Designing a minibinder against an Archaeoglobus RsbRD N-terminal domain protein

The starting design is an 86-residue, three-helix minibinder that lies along a mostly helical face of its target, an RsbT co-antagonist protein RsbRD N-terminal domain-containing protein from Archaeoglobus.

Target sequence: MDEKIGMIVERTVKKILSPYPIPPAIEVVNYVNEAVSKIVNGIMERYKNRDVNFDDAIEDLMRYLATDRNFSPSDSLRLLGDLKKEIRKEFHLNEKETIKLYELVDEVLYKAFEFYYSCRAKIFELRLKEKDRDLEIMRRIIEFSNIAGKEFRKD

Starting design: MISEKIEELARKFVRLRKEAEKASPRERIPLLKEMIEVLEELIEEIQSLPGGSAEYAKELVEMLKSAVKEYKEIVRELKELLKYVR

Modelled complex:
């Protein structure tokens, strides 16, 4: 069980980190690995009908994906959707067991979309605040230049 | 008479702003910090001008200080989003 979960986590983390031409800092690797591990273990615990909350891990992973390379929602969600395939590689599930596990992965995907969207919305909000201040600063500097030019024209 | 330094700082601010518009969230943090430094230098230069205590200069300085405060808050919020990055 733990060995199979470890393989699923390792392959998923590798997919997430593979776009880097230079390996990310160890802190980033550990962050991503911890989030993916909590998600995979959380799915398996829910499969065993154990009440576990791992929304924070889903949010952590989506925050990384939404802020790093500006990954699209579909690219980011595909990484989690691939857990269905990765689980099949390690577990021999019958049809009913597979359907149950896939439904749990789908619930993770729905939450992942919410977190990804929320993160992107916050980024956009901050950019709007930047633009409002940028415009005010430029307007006021131009006004100052006109006033100062008139008052200091007798160089 | 406009200080050459004030004009230089204003052009630098415009350049940094355009770069920040194209930057990812991670890339924007250092650019915003540079913009803050430019604004702080602008404040000092405006206050050191002959007539720097005039009403129009004081109003501009107050607006620039408010902008610095808001940019610092934006940097703080971006750092929270990026707490997984150093």
């Amino acid at each position: 069980m733990d060995e199979k979960i470890g393989m699923i986590v390792e392959r998923t983390v590798k997919k997430i980190l593979s776009p880097y031409p230079i390996p990310p800092a160890i802190e980033v690797v550990n962050y991503v690995n911890e989030a993916v591990s909590k998600i995979v273990n959380g799915i398996m615990e829910r499969y065993k009908n154990r009440d576990v909350n791992f929304d924070d891990a889903i949010e952590d992973l989506m925050r990384y994906l939404a802020t790093d390379r500006n990954f699209s929602p579909s690219d980011s969600l595909r990484l989690l959707g691939d857990l269905k395939k990765e689980i099949r590689k390690e577990f021999h599930l019958n049809e009913k067991e597979t359907i149950k596990l896939y439904e749990l992965v789908d619930e993770v995907l729905y939450k992942a979309f919410e977190f990804y969207y929320s993160c992107r919305a916050k980024i956009f909000e901050l950019r709007l605040k930047e633009k409002d201040r940028d415009l005010e600063i430029m307007r006021r500097i131009i006004e100052f230049s006109n006033i100062a030019g008139k008052e200091f024209r007798k160089d | 008479m406009i200080s050459e330094k004030i004009e230089e700082l204003a052009r630098k601010f415009v350049r940094l702003r355009k770069e920040a518009e194209k930057a990812s969230p991670r890339e924007r943090i250092p650019l915003l910090k540079e913009m803050i430094e430019v604004l702080e230098e602008l404040i000092e230069e405006i206050q050191s001008l002959p007539g720097g205590s005039a009403e129009y200069a004081k109003e501009l300085v107050e607006m620039l200080k408010s902008a610095v405060k808001e940019y610092k808050e934006i940097v703080r919020e971006l750092k929270e989003l990026l707490k997984y990055v150093r």

All three binder helices meet the target stretch from Lys122 to Glu151, where greasy residues such as Leu126, Ile137 and Phe144 mingle with charged ones such as Glu130, Arg133 and Asp134. The binder's tail reaches target Tyr31, Arg63, Tyr64 and Thr67. Every structure and outcome here is computed, and only experiments could confirm them. Each trial edits the parent, the best binder so far.

Trial 1. Binder Glu70, in helix 3, forms a salt bridge with target Arg133. How is predicted binding affected by E70L?

Result: Positively, and E70L is carried forward. Leu70 still lies against Arg133, which binder Ala67 now touches too. The salt bridge is dispensable, perhaps because leucine covers the arginine's hydrocarbon stem without the cost of burying a charge.

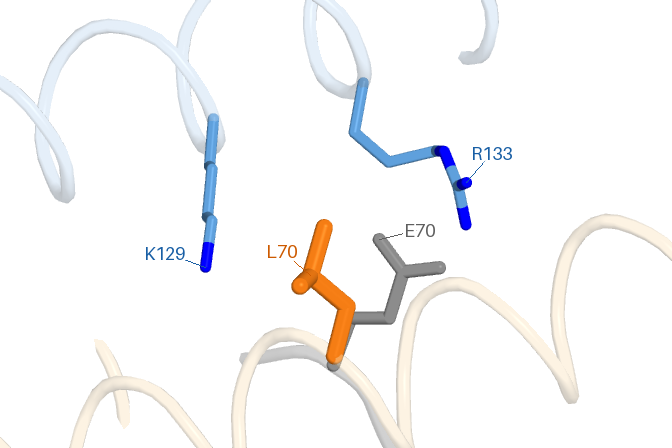
E70L beside target Lys129 and Arg133, with the old side chain gray, the new one orange and target residues blue. In every panel, a dashed line is a polar contact in that particular model; the text follows the consensus of the predictions, so the two can differ.

Trial 2. Binder Met1, at the N-terminus, and Ala20, in helix 1, have no lasting target contacts. Is M1G + A20S a predicted gain or loss for binding?

Result: Seemingly neither, so the parent stays. Gly1 stays free, while Ser20 hydrogen-bonds to target Glu130 and, through backbone, to Arg127. These bonds may merely replace ones to water.

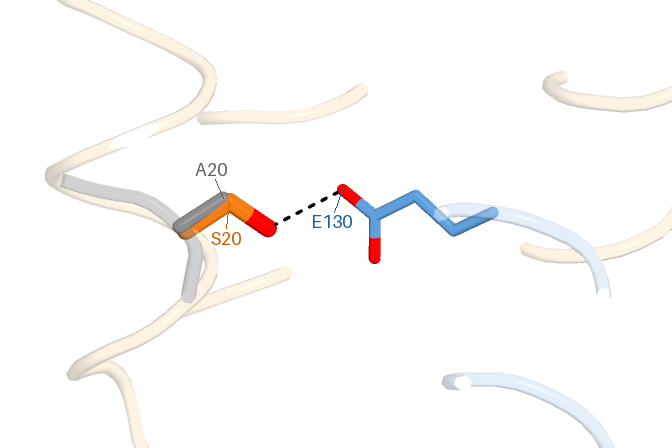
A20S beside target Glu130.

Trial 3. Near the binder's N-terminus, Ile2 rests on target Phe144 and Ser145, and Ile6 grazes Phe144. Glu59, in helix 3, brushes target Arg140. With I2S + I6L + E59L, does predicted binding go down?

Result: Yes, it drops sharply, and the edits are discarded. The binder shifts and Ser2 loses contact, although Leu6 reaches Phe144 and Ser145. Leu59 remains marginal. Losing a greasy side chain at position 2 is a plausible cause, but is not tested alone.

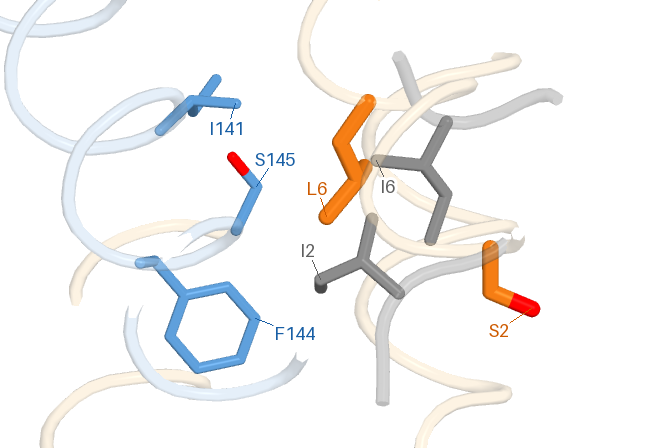
I6L and I2S near target Ile141, Phe144 and Ser145.

Trial 4. In helix 3, binder Ile74 lies against target Leu126 and Glu130, and Leu82 against target Thr67. Assume I74M + L82K were introduced. Is binding predicted to drop?

Result: Yes, steeply, so the parent stays. The variant has no reliably modelled placement, so contacts cannot explain the loss. Flexible methionine may fit poorly, or lysine may be repelled by nearby target Arg63.

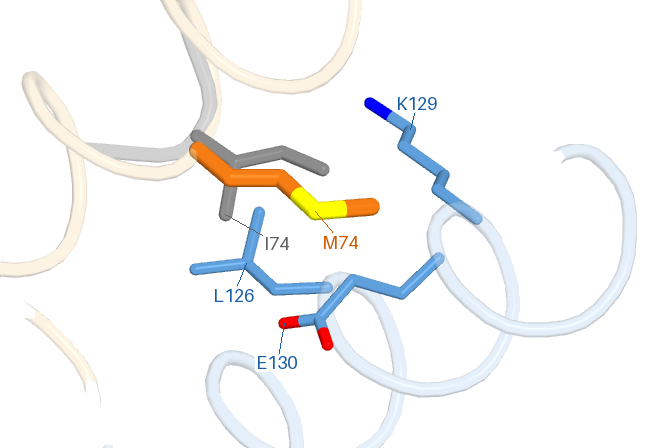
I74M laid onto the parent's pose, with target Leu126, Lys129 and Glu130.

Trial 5. Midway along helix 3, binder Met63 touches target Glu136, Ile137 and Arg140, while Ala67 touches Arg133 and Ile137. What does M63F + A67S do to predicted binding?

Result: It improves it, and both edits join the parent. Phe63 keeps methionine's partners and adds Arg133, to which Ser67 now hydrogen-bonds. A broad ring and a small hydroxyl probably suit this mix of greasy stems and charged tips, though their shares are unknown.

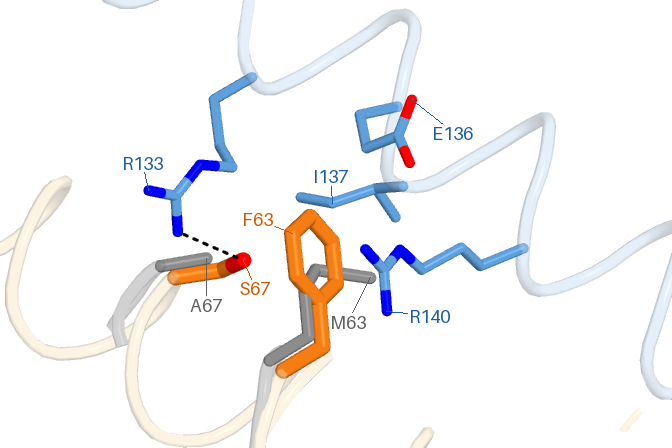
M63F and A67S with target Arg133, Glu136, Ile137 and Arg140.

Trial 6. In helix 2, binder Arg28 pairs with target Glu130 beside like-charged Arg127, and Leu42 skims target Ile141. Leu81, in helix 3, touches target Ile123. Would R28E + L42Q + L81F be a modelled gain or loss?

Result: Seemingly a large loss, and it is set aside. The binder repositions. Glu28 pairs with target Arg69 and Arg127 but sits near Glu130, Gln42 meets Ile141, and Phe81 lies against target Tyr31, Arg63, Tyr64 and Thr67. Binder Arg26 loses its bridge to target Asp68. The reversed charge or the bulky ring may disturb the original fit.

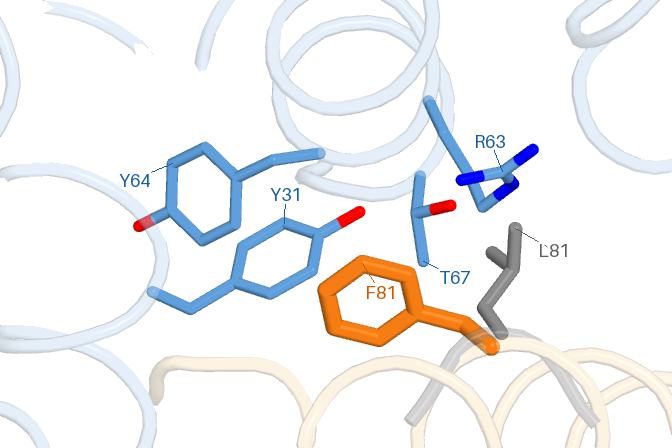
L81F with target Tyr31, Arg63, Tyr64 and Thr67, the old binder laid onto the new pose.

Trial 7. Binder Phe63 spans target Arg133, Glu136, Ile137 and Arg140. If F63D is introduced, does predicted binding go down?

Result: Yes, it drops, and Phe63 stays. The binder moves, and Asp63 keeps only Ile137, pairing with neither arginine. This single edit suggests that the site rewards broad nonpolar coverage over a short acid.

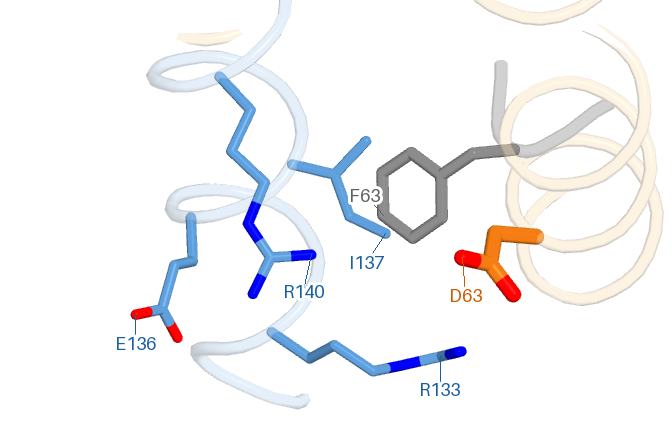
F63D with target Arg133, Glu136, Ile137 and Arg140.

Trial 8. In helix 3, binder Leu60 sits against target Arg140 and Phe144, and Leu78 against target Leu126. Suppose L60R + L78K is made. Is binding predicted to drop?

Result: Yes, it is predicted to fall, so both leucines remain. Arg60 still touches Phe144 and pairs with target Glu143, but approaches like-charged Arg140. Lys78 keeps Leu126 and pairs with target Glu130. The new bridges probably fail to repay putting charges on greasy patches.

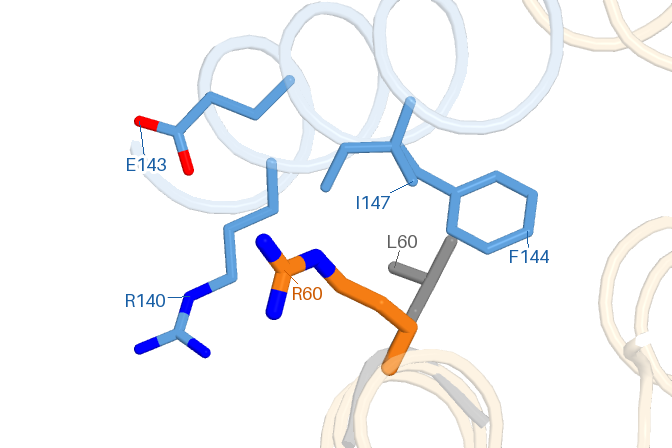
L60R with target Arg140, Glu143, Phe144 and Ile147.

Trial 9. In helix 3, binder Ser66 hydrogen-bonds to target Arg133, while Glu77 pairs with target Lys122 and touches Leu126. In the tail, Val85 grazes target Glu27 and Tyr31. How does S66W + E77L + V85W affect predicted binding?

Result: Negatively, and the parent is retained. Neither tryptophan finds a stable partner, and Leu77 keeps only Leu126. Giving up polar bonds for unused bulk likely explains the loss.

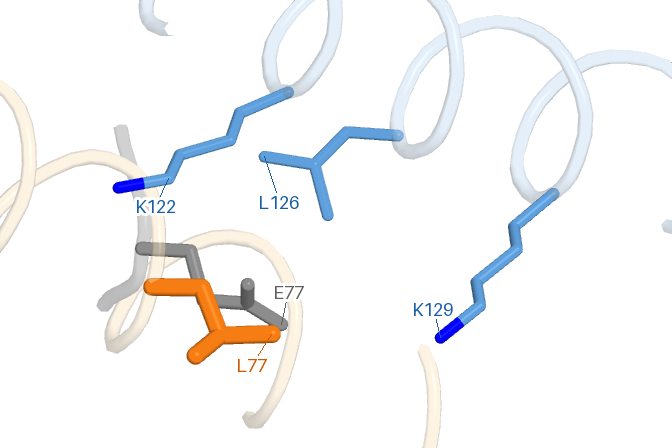
E77L with target Lys122, Leu126 and Lys129.

Trial 10. Binder Ile2 contacts target Phe144 and Ser145, and Arg17, in helix 1, lies against target Asp134. Is I2F + R17H expected to be a gain or a loss?

Result: Seemingly a wash, so neither edit is kept. Phe2 switches to target Phe152, while His17 hydrogen-bonds to Asp134 and touches Met138. The new contacts appear to be an even trade.

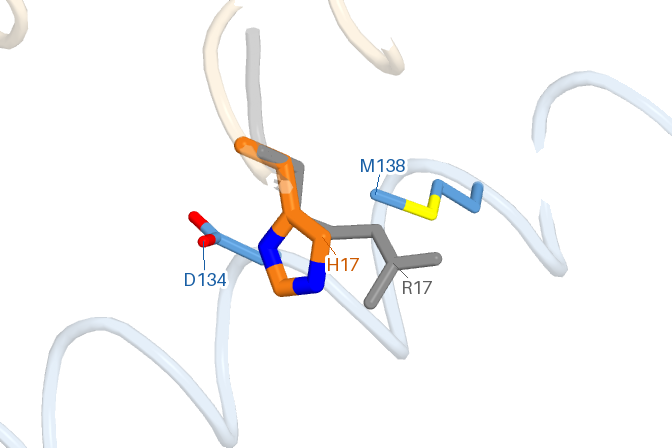
R17H with target Asp134 and Met138.

Trial 11. Binder Leu49, in the loop after helix 2, touches target Phe144, and the terminal Arg86 has no regular partner. Does L49Y + R86M send predicted binding down?

Result: No, it holds steady, and the parent is unchanged. Tyr49 extends from Phe144 to target Ala148 and Phe152, while Met86 stays free. The contacts do not explain why wider coverage brings no gain.

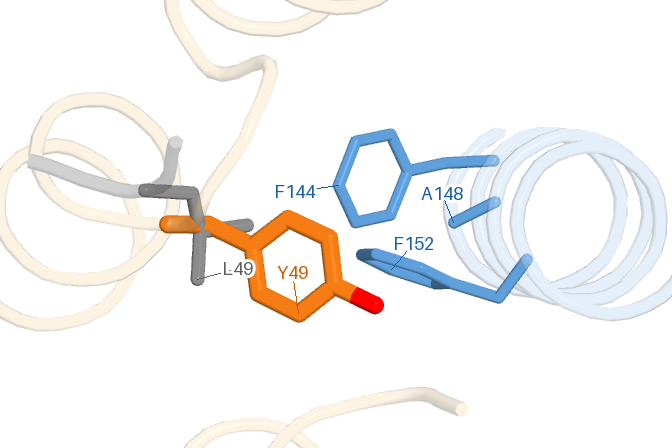
L49Y with target Phe144, Ala148 and Phe152.

Trial 12. Binder Leu32, in helix 2, touches target Glu130; Tyr56, in helix 3, rests on target Phe144 and Ile147; and Lys83, in the tail, skims target Arg63. Assume L32E + Y56F + K83G. Is binding predicted to drop?

Result: No, it is predicted to stay level, and the parent stands. Phe56 keeps both partners and adds target Glu151, while Gly83 makes no contact. Glu32 sits near like-charged Glu130, but binder Arg17 now pairs with Glu130 and target Asp134, possibly compensating.

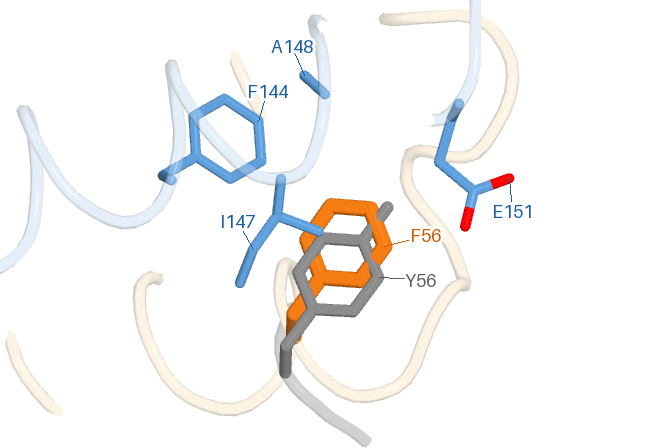
Y56F with target Phe144, Ile147, Ala148 and Glu151.

Trial 13. In helix 1, binder Phe13 touches target Ile137 and Met138, and Glu21 makes a backbone hydrogen bond with target Arg127. Binder Leu81 touches target Ile123. How is predicted binding affected by F13Y + E21D + L81K?

Result: Negatively, so the edits are dropped. Tyr13 adds a hydrogen bond to target Asp134. Asp21 pairs with Arg127 but lies near target Glu130. Lys81 trades Ile123 for target Cys119 and Lys122, with a backbone bond to Arg63. Placing charges near like charges may outweigh the new bonds.

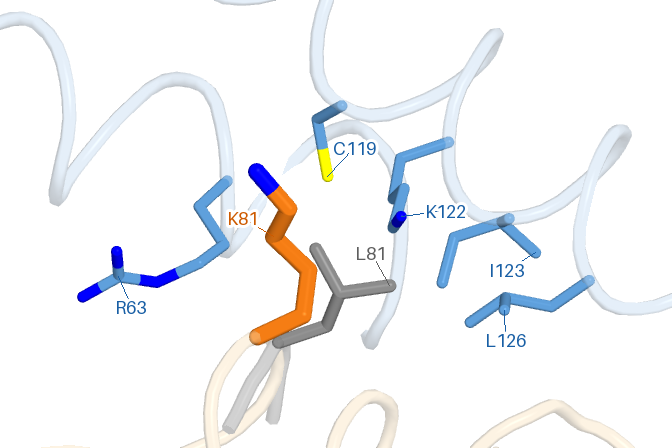
L81K with target Arg63, Cys119, Lys122, Ile123 and Leu126.

Trial 14. Binder Glu21 has its backbone bond with target Arg127, which Ser24, in the following loop, only brushes. Met35, in helix 2, grazes target Asp134. Is E21Q + S24D + M35K a predicted gain or loss?

Result: Seemingly a gain, and all three edits are carried forward. Gln21 keeps the backbone bond, Asp24 pairs with target Arg69, and Lys35 bridges target Glu130 and Asp134. Binder Glu27 also pairs with Arg69. Matching charges at previously marginal positions probably helps, though no edit can be credited alone.

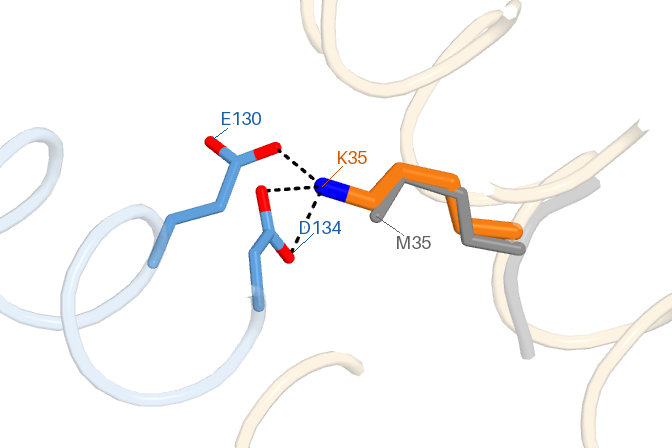
M35K with target Glu130 and Asp134.

Trial 15. Binder Ile2 touches target Phe144 and Ser145, and Ile46, in helix 2, also touches Phe144. With I2M + I46M, does predicted binding go down?

Result: No, it holds steady, so the parent stays. Both methionines keep the same partners, suggesting that this patch accepts more than one greasy shape.

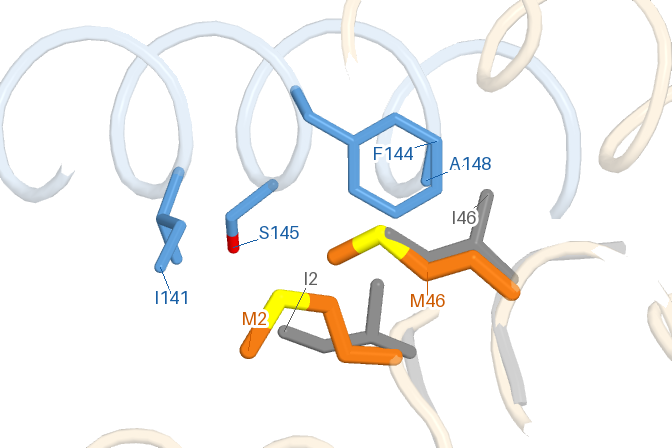
I2M and I46M with target Ile141, Phe144, Ser145 and Ala148.

The best design overall comes from trial 14. It carries E21Q + S24D + M35K + M63F + A67S + E70L, has a confidently modelled interface and is predicted to bind far better than the start.

Final design: MISEKIEELARKFVRLRKEAQKADPRERIPLLKEKIEVLEELIEEIQSLPGGSAEYAKELVEFLKSSVKLYKEIVRELKELLKYVR

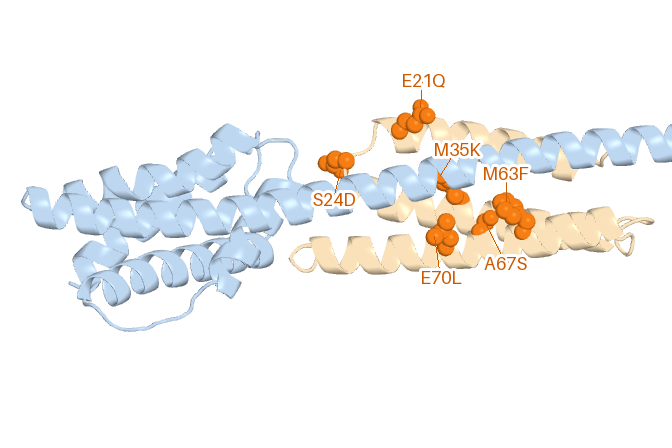
The final complex, with the target pale blue, the binder pale orange and side chains that differ from the start as orange spheres.

The predictions favor nonpolar cover along the target's long helical face. Binder Ile2, Ile46, Leu49, Tyr56 and Leu60 surround target Phe144; Phe13, Leu39 and Phe63 cover Ile137; and Ile74 and Leu78 cover Leu126. Target Arg133 appears best served by binder Phe63 and Leu70 along its side, with Ser66 and Ser67 supplying hydrogen bonds.

Around this core, the models favor complementary polar groups: binder Arg28, Lys35 and Tyr71 at target Glu130 and Asp134, Asp24 and Glu27 at Arg69, Arg26 at Asp68, and Glu77 at Lys122. Binder Leu82 and Tyr84 hold the tail against target Thr67.

The predictions disfavor an acid at binder position 63. Less certainly, since these edits come in groups, they disfavor charges replacing leucines 60, 78, 81 and 82, serine at position 2, reversed charge at 28, and added bulk at 66 or 81. Extra contacts alone do not ensure a predicted gain, especially when a new salt bridge costs nonpolar cover or brings like charges together.